# A nanobody against the U2 snRNP auxiliary factor large subunit

The target is the splicing factor U2 snRNP auxiliary factor, large subunit, from Betaproteobacteria.

Target sequence: MATIFISSLPFRADEAFIRNLFSPFGRVVSVDLHADWVNPTHEPYAYVDLETSDPKLAVDALDGQKFGQNHIRVHKRVILPTSPVKAV

Starting nanobody, numbered sequentially like the target: EVQLVESGGRLVRTGGSLRLSCAASGFPSSNVMMGWFRQAPGKEREVVAAILTKTGKSWHADFVKGRFTISRDNAKNTVYLQMNSLKPEDTAVYYCAALEFTGGREVDLYWGQGTQVTVSS

Modelled complex:
Amino acid sequence: MATIFISSLPFRADEAFIRNLFSPFGRVVSVDLHADWVNPTHEPYAYVDLETSDPKLAVDALDGQKFGQNHIRVHKRVILPTSPVKAV
Amino acid sequence: EVQLVESGGRLVRTGGSLRLSCAASGFPSSNVMMGWFRQAPGKEREVVAAILTKTGKSWHADFVKGRFTISRDNAKNTVYLQMNSLKPEDTAVYYCAALEFTGGREVDLYWGQGTQVTVSS
Repeated sequence: MATIFISSLPFRADEAFIRNLFSPFGRVVSVDLHADWVNPTHEPYAYVDLETSDPKLAVDALDGQKFGQNHIRVHKRVILPTSPVKAV
Repeated sequence: EVQLVESGGRLVRTGGSLRLSCAASGFPSSNVMMGWFRQAPGKEREVVAAILTKTGKSWHADFVKGRFTISRDNAKNTVYLQMNSLKPEDTAVYYCAALEFTGGREVDLYWGQGTQVTVSS
């Protein structure tokens, strides 16, 4: 299980958009979408819990993909580099 | 309409080689990521490799350890998976899938029907 951070989502991106995006790479366990429909200057972002054997592949393949005028940013959610991930 | 047609799955011996093909048609844009996925009995589906059809940039899962290589033939809209040094643990149904990145708020996901690969000793 890996938690993935995705940002710079297109305006009004929803949970279905995110699930379709990640589904080829594994089973989407949860999506925690943060969007501010009142403040359109907020860029939507989400945390995605993905059951996958290769979370780096999903991140690297999706990062920078273009949707309209947006280039999404995808990163594996990591603790800052001063601490190793518990499951090595 | 979009179609993905897999072929090439068969029975092979341990240590053997096999090439899978996925022929794609009907995509309205060239901004497509294609990939190979596998599902063994009693296991969840897992990504094997992916490729951007426009640039040819590719990614491979760690568990293939350089044994598998994804590639594409732009002229034929076909993506290949070259599988070398096959092991019994590679036995699975192999699926081709595609993500079409078209404008706006939609990502279109397509799946092939799957092709069986069986590796015997």

Every structure and every effect on binding described here is computed rather than measured.

## The CDR3 and CDR1 loops

Problem: Does Leu109Gln, in the binder's CDR3, give the target a stronger predicted partner than the starting design?

Solution: Yes, a stronger one. The starting design cannot be placed reliably on the target. In the variant, Gln109 hydrogen-bonds to the target's Ser23 and the backbone of Asn20, and rests against Pro24, all in a helical stretch. An amide can donate and accept hydrogen bonds where leucine's side chain cannot, which probably helps settle the binder. This variant becomes the running best.

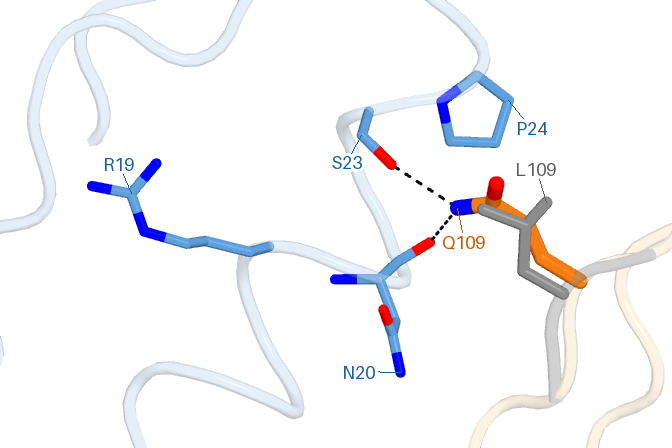
Leu109Gln, with the old side chain in gray, the new one in orange, and the target's Arg19, Asn20, Ser23 and Pro24 in blue. The close-ups each come from a single predicted structure, whose polar contacts are dashed; some don't hold up in repeat predictions, and the text doesn't count them.

Problem: With Pro28Thr in CDR1, would the binder be expected to hold the target more firmly?

Solution: No, about as firmly as before. Neither proline nor threonine keeps up any contact with the target here, so the difference in their chemistry seems to matter little. The running best keeps Pro28.

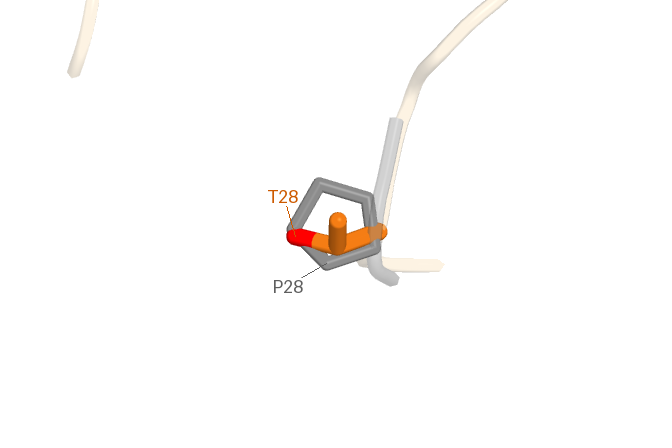
Pro28Thr, with no target residue near enough to be drawn.

Problem: What is the predicted net effect on binding when the running best takes Gln109Tyr?

Solution: A net loss. Glutamine hydrogen-bonds to the target's Asn20 and Ser23, whereas the tyrosine variant has no dependable docked arrangement. Tyrosine can form hydrogen bonds too, but its hydroxyl sits at the end of a large, rigid ring and may be unable to meet the same partners. Gln109 stays.

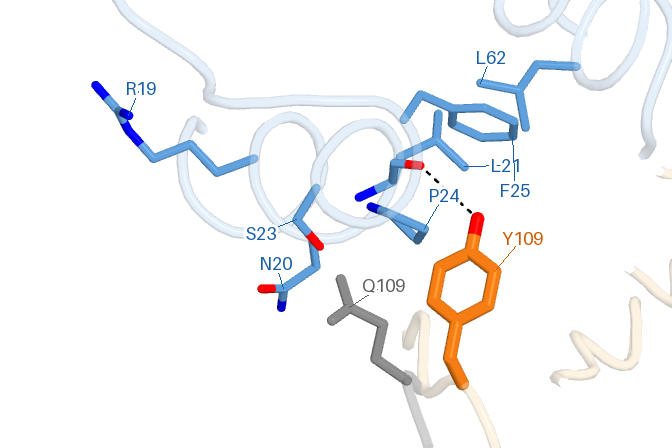
Gln109Tyr beside target residues including Asn20, Ser23, Pro24 and Phe25.

Problem: Does Glu106Leu, also in CDR3, make a stronger predicted partner than the running best?

Solution: No, a far weaker one. Glu106 only grazes the target's Phe17 and Phe67, yet with leucine the binder's placement becomes uncertain. Such faint contacts do not explain so large a loss. Nearby aromatic rings are evidently no guarantee that a hydrophobic replacement helps, and Glu106 is kept.

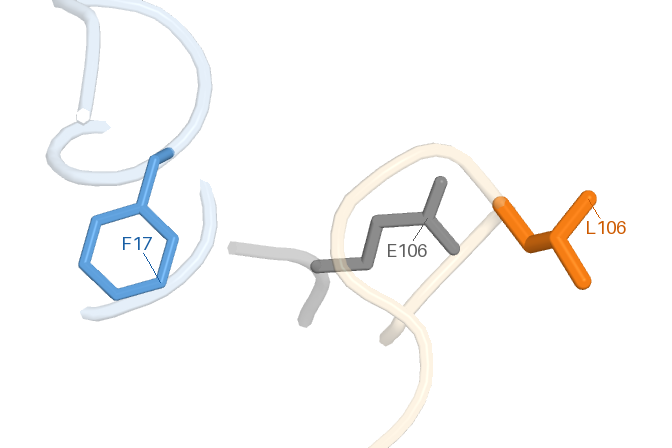
Glu106Leu laid onto the earlier design's pose, near the target's Phe17.

Problem: If CDR1 carried Asn31Trp, would the modelled hold on the target be firmer?

Solution: No, less firm. Asn31 brushes the target's Lys66, and the tryptophan variant finds no convincing position. A bulky indole may be hard to accommodate beside this polar part of a target strand. The running best is unchanged.

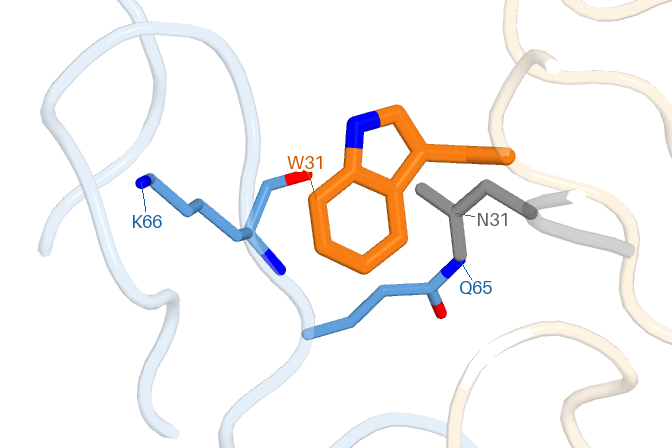
Asn31Trp next to the target's Gln65 and Lys66.

Problem: What does Gln109Ser do, on balance, to computed binding?

Solution: It brings a net loss. Glutamine reaches the target's Asn20, Ser23 and Pro24, while with serine the complex is too uncertain for contacts to be read. Serine is polar but probably too short to span those hydrogen-bond partners, which suggests that reach matters along with polarity. Gln109 remains.

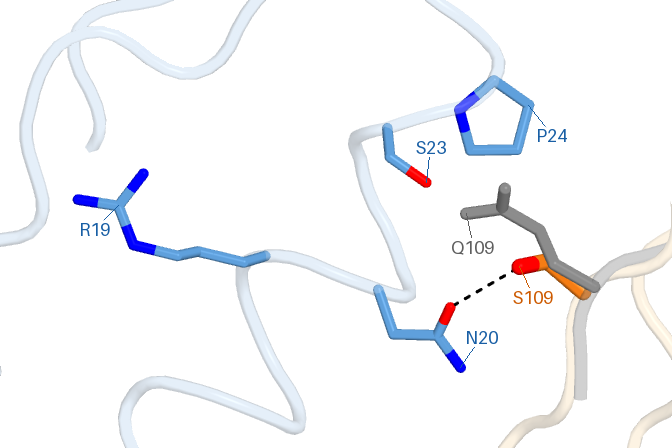
Gln109Ser with the target's Arg19, Asn20, Ser23 and Pro24.

Problem: Is the target predicted to gain a stronger partner from Asn31Leu?

Solution: No, a much weaker one. Asparagine's light touch on the target's Lys66 gives way to a binder with no settled placement. Leucine is similar in size but has no polar group, so polarity may matter here, although that slight contact hardly accounts for the size of the drop. The replacement is not kept.

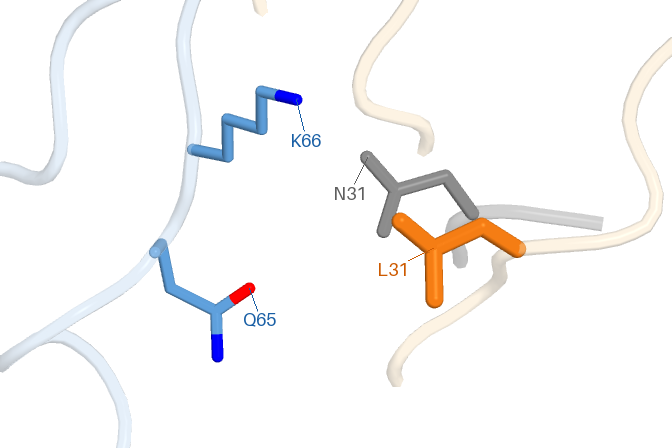
Asn31Leu beside the target's Gln65 and Lys66.

## The middle of CDR3

Problem: Would a binder carrying Phe101Ile be expected to grip the target more firmly?

Solution: No, far less firmly. Phe101 lies against the target's Gln65 and Phe67, and the isoleucine variant cannot be docked with confidence. Both side chains are hydrophobic, so shape is the likely difference: a flat ring can lie against an amide or another ring in a way that a branched chain cannot. Phe101 stays.

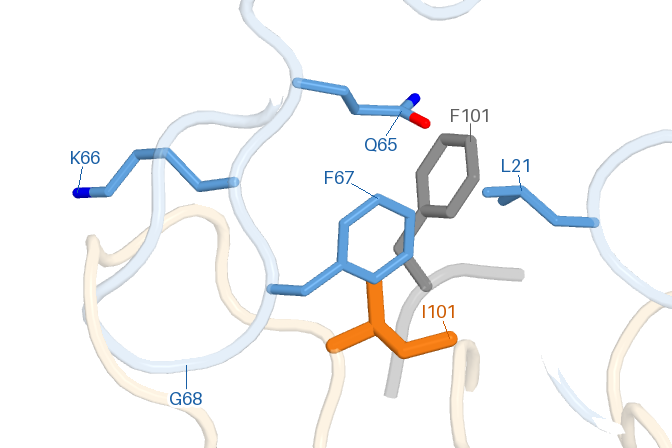
Phe101Ile among the target's Leu21, Gln65, Lys66, Phe67 and Gly68.

Problem: What net change in binding is predicted for Phe101Gly?

Solution: A net loss. Glycine removes the ring that meets the target's Gln65 and Phe67, and no reliable pose remains. The penalty is milder than with isoleucine, perhaps because an ill-fitting side chain costs more than a gap. The running best again keeps Phe101.

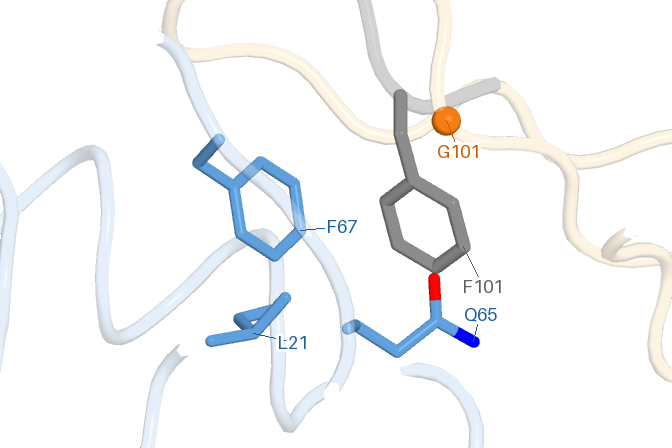
Phe101Gly with the target's Leu21, Gln65 and Phe67.

Problem: Does Gly104Ser offer the target a stronger partner in the prediction?

Solution: Yes, a stronger one. Serine, like glycine, only skims the target's Pro10, Phe67 and Gly68, and the binder's Arg45 loses a hydrogen bond to the backbone of the target's Ser23. The contacts therefore do not explain the gain. Serine allows fewer backbone conformations than glycine and may steady the loop. Ser104 joins Gln109 in the running best.

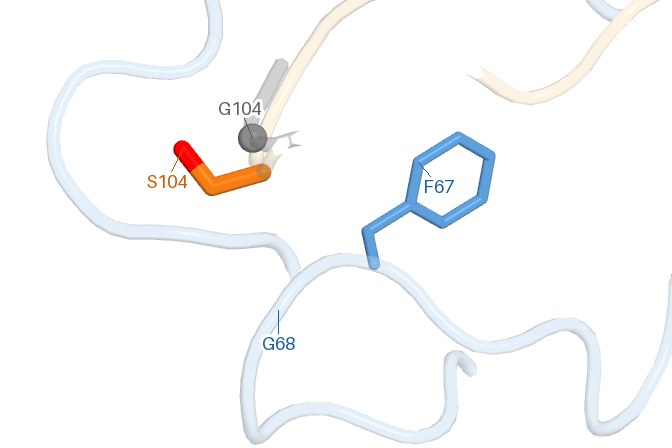
Gly104Ser near the target's Phe67 and Gly68.

## CDR1 and CDR3 across the strand and helices

Problem: With Asn31His in CDR1, would the binder be predicted to hold on more firmly?

Solution: Yes, more firmly. Asn31 makes only glancing contact with the target's Gln65 and Lys66, whereas His31 hydrogen-bonds to Gln65 and leans on Lys66. Its compact polar ring plausibly supplies the hydrogen bonding that leucine lacks without the bulk of tryptophan. His31 is carried forward.

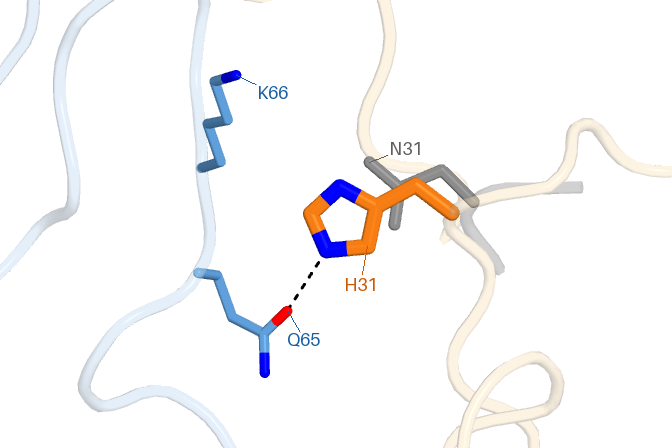
Asn31His alongside the target's Gln65 and Lys66.

Problem: What is the net effect on modelled binding when this running best takes Gln109Leu?

Solution: A net loss. Leucine still sits against the target's Pro24, but the hydrogen bonds to Ser23 and the Asn20 backbone are gone. Because the packing survives, this trial points to those bonds as glutamine's advantage in this pose. The running best keeps Gln109.

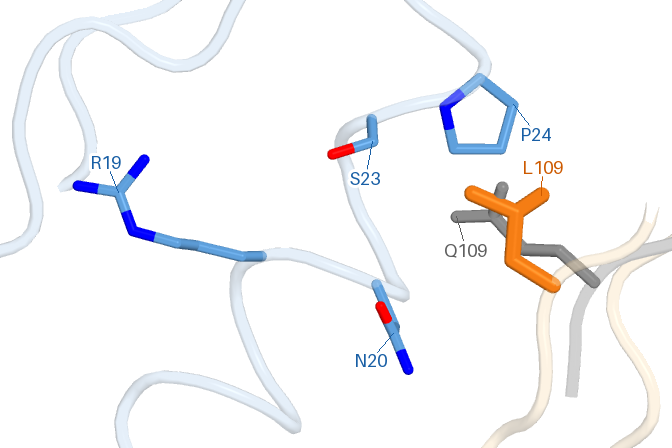
Gln109Leu beside the target's Arg19, Asn20, Ser23 and Pro24.

Problem: Do His31Asn and Met33Val in CDR1, together with Arg105Pro and Gln109Leu in CDR3, give the target a stronger predicted partner?

Solution: Yes, a stronger one, and all four enter the running best. The pose shifts. Where Met33 touches the target's Ala61, Val33 sits against Pro24 and Phe25, a nonpolar patch suited to its methyl groups. Where Arg105 lies along the target's Pro10 and Arg12, Pro105 meets Gly68 and may stiffen the loop. Asn31 keeps the hydrogen bond to the target's Gln65 but gives up histidine's packing on Lys66. Leu109 simply rests on the target's Asn20, without glutamine's hydrogen bonds or its contact with Pro24.

The framework moves too: the binder's Phe37 passes from the target's Pro24 to Ser23, and the binder's Val47 from the target's Phe25 and Leu57 to Pro24 and Gly26. No single replacement can take the credit. Two of them undo earlier gains, so either the others outweigh them or the shifted pose changes what those positions prefer.

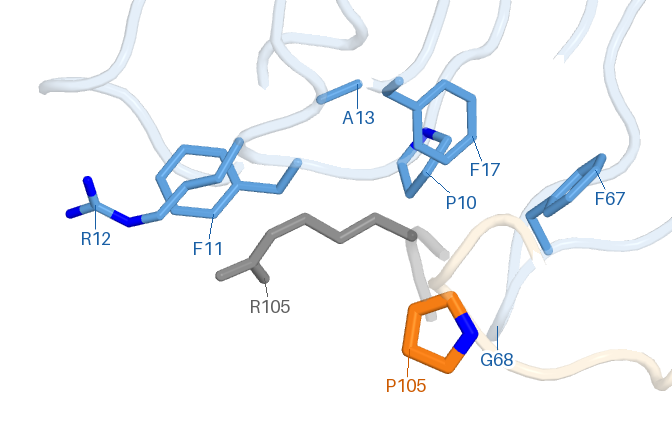
Arg105Pro with target residues including Pro10, Arg12, Phe67 and Gly68.

Problem: If the binder carried Pro28Thr, Val33Ile, Glu106Ser and Leu109Asp, would its computed hold be firmer?

Solution: No, far less firm, and the variant has no trustworthy placement. In the running best, Pro28 has no lasting contact, Val33 meets the target's Pro24 and Phe25, Glu106 grazes its Phe17 and Phe67, and Leu109 rests on its Asn20. Isoleucine might crowd the patch, or aspartate might put a charge where packing is preferred, but the effects cannot be separated. None is kept.

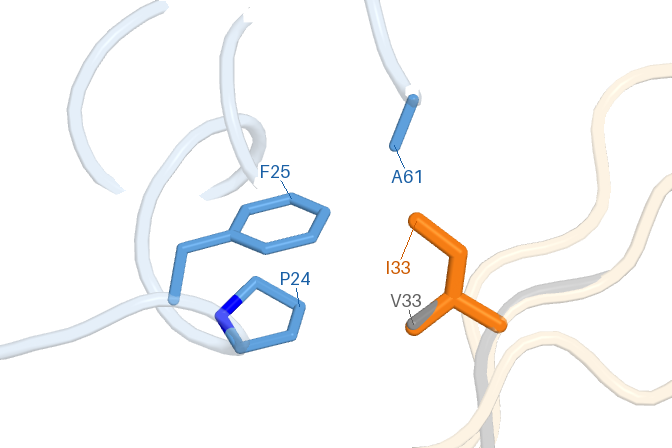
Val33Ile laid onto the earlier design's pose, by the target's Pro24, Phe25 and Ala61.

## Around the target's Gly68 and Pro24

Problem: What is the expected net effect on binding of Gly103Gln in CDR3?

Solution: A large net loss. Gln103 preserves glycine's backbone-to-backbone hydrogen bond with the target's Gly68 and even adds packing against Lys66. Over in CDR2, however, the binder's Leu52 loses contact with the target's Leu57, and the binder's Trp59 stops packing against the target's Thr52. Making room for a side chain here may tilt the binder, so that a local contact comes at the cost of distant ones. Gly103 stays.

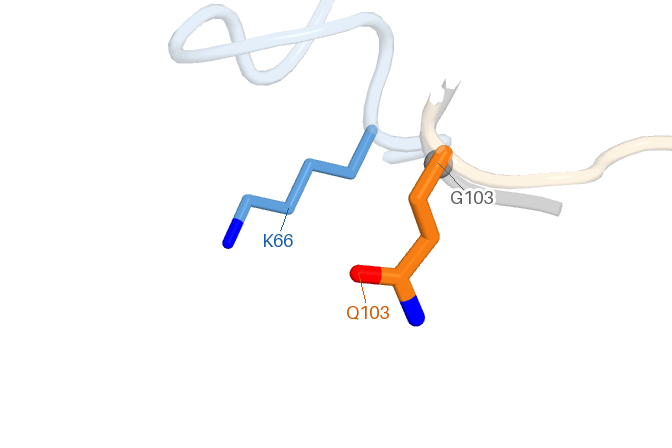
Gly103Gln next to the target's Lys66.

Problem: Is a variant with Asn31Trp, Leu99Gly, Phe101Ser and Gly103Ala predicted to be a stronger partner than the running best?

Solution: No, a far weaker one, with no well-defined position on the target. All four original residues have a role. Asn31 hydrogen-bonds to the target's Gln65 and Gly103 to its Gly68, while Leu99 covers its Leu21 and Pro24, and Phe101 its Leu62, Gln65 and Phe67. Stripping away two large hydrophobic side chains is a plausible cause, though this trial isolates no replacement. The running best stands.

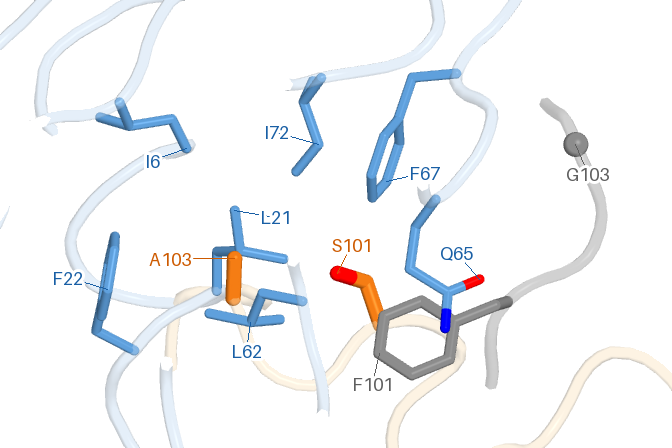
Gly103Ala and Phe101Ser laid onto the earlier design's pose, with target residues including Leu21, Leu62, Gln65 and Phe67.

Problem: Given Val33Asn, Phe101Val, Gly103Gln and Ser104Arg, would the binder be expected to hold the target more firmly?

Solution: No, much less firmly, and its pose is unresolved. Before the change, Val33 contacts the target's Pro24 and Phe25, Phe101 fits against its Leu62, Gln65 and Phe67, and Gly103 and Ser104 both make main-chain hydrogen bonds with its Gly68. Gly103Gln is already very costly alone. A polar residue at 33, a missing ring at 101 and a long charged chain at 104 may add to the harm, but their shares are unknown. None is carried forward.

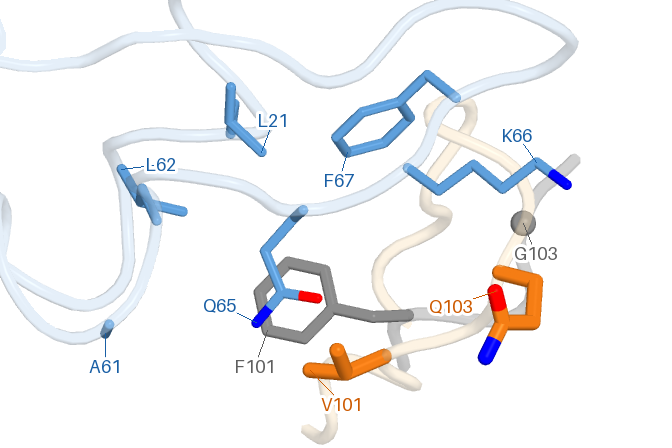
Phe101Val and Gly103Gln laid onto the earlier design's pose, with target residues including Leu62, Gln65, Lys66 and Phe67.

## The CDR2 face

Problem: What is the net effect on predicted binding when CDR2 takes Ala50Tyr?

Solution: Essentially none. Ala50 touches the target's Pro24, while the larger tyrosine reaches Phe25 and Leu57 instead. The binder's Phe37 and Leu99 gain contacts with the target's Pro24 and Phe25, respectively. Meanwhile the binder's Val47 leaves the target's Pro24, and the binder's Trp59 leaves the target's Phe25 and Gly26. Gains and losses appear to cancel, and Ala50 stays.

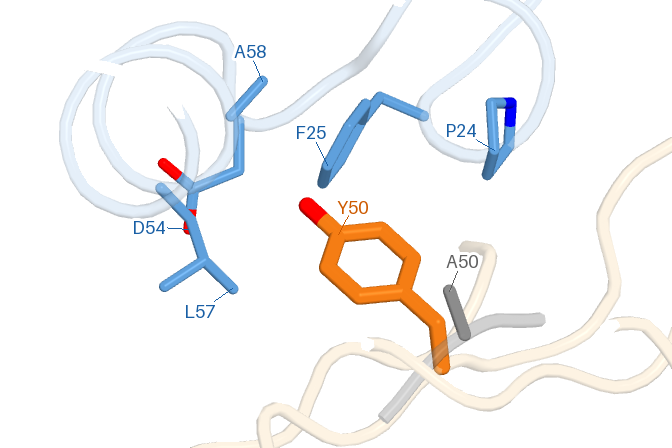
Ala50Tyr with the target's Pro24, Phe25, Asp54, Leu57 and Ala58.

## The whole interface

The best design in the series comes from the trial combining His31Asn, Met33Val, Arg105Pro and Gln109Leu, and it is predicted to bind far better than the start. Since positions 31 and 109 return to their original residues, it differs from the start only by Met33Val, Gly104Ser and Arg105Pro.

Final sequence: EVQLVESGGRLVRTGGSLRLSCAASGFPSSNVVMGWFRQAPGKEREVVAAILTKTGKSWHADFVKGRFTISRDNAKNTVYLQMNSLKPEDTAVYYCAALEFTGSPEVDLYWGQGTQVTVSS

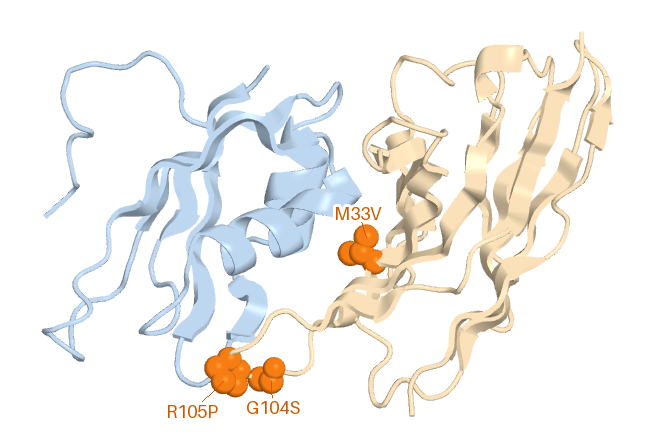
The whole final complex, with the target in pale blue, the binder in pale orange and the side chains that differ from the start as orange spheres.

What does this target want from a binder? The predictions favor nonpolar side chains over its helical surface from Phe17 to Phe25, supplied by the binder's Val33, Phe37, Val47, Ala50, Leu99, Val107 and Leu109. The binder's Leu52, Lys57 and Trp59 gather around the target's Leu57, with Trp59 also hydrogen-bonding to the target's Thr52 and Ser53. Most of these positions are never varied alone, so their roles rest on the modelled structure.

Along the target's Gln65 to Gly68, the predictions favor an aromatic ring at binder position 101 and a modestly sized polar residue, histidine or asparagine, at 31. They also favor Gly103 and Ser104, whose backbones pair with that of the target's Gly68, followed in the best design by Pro105. Position 109 depends on context: glutamine leads in every single-replacement comparison, yet leucine serves in the shifted pose.

The predictions argue against leucine or tryptophan at 31, losing the ring at 101, glutamine at 103, leucine in place of Glu106, and tyrosine or serine at 109. Threonine at 28 and tyrosine at 50 bring no expected advantage, and an added contact is best judged by what happens to the rest of the interface.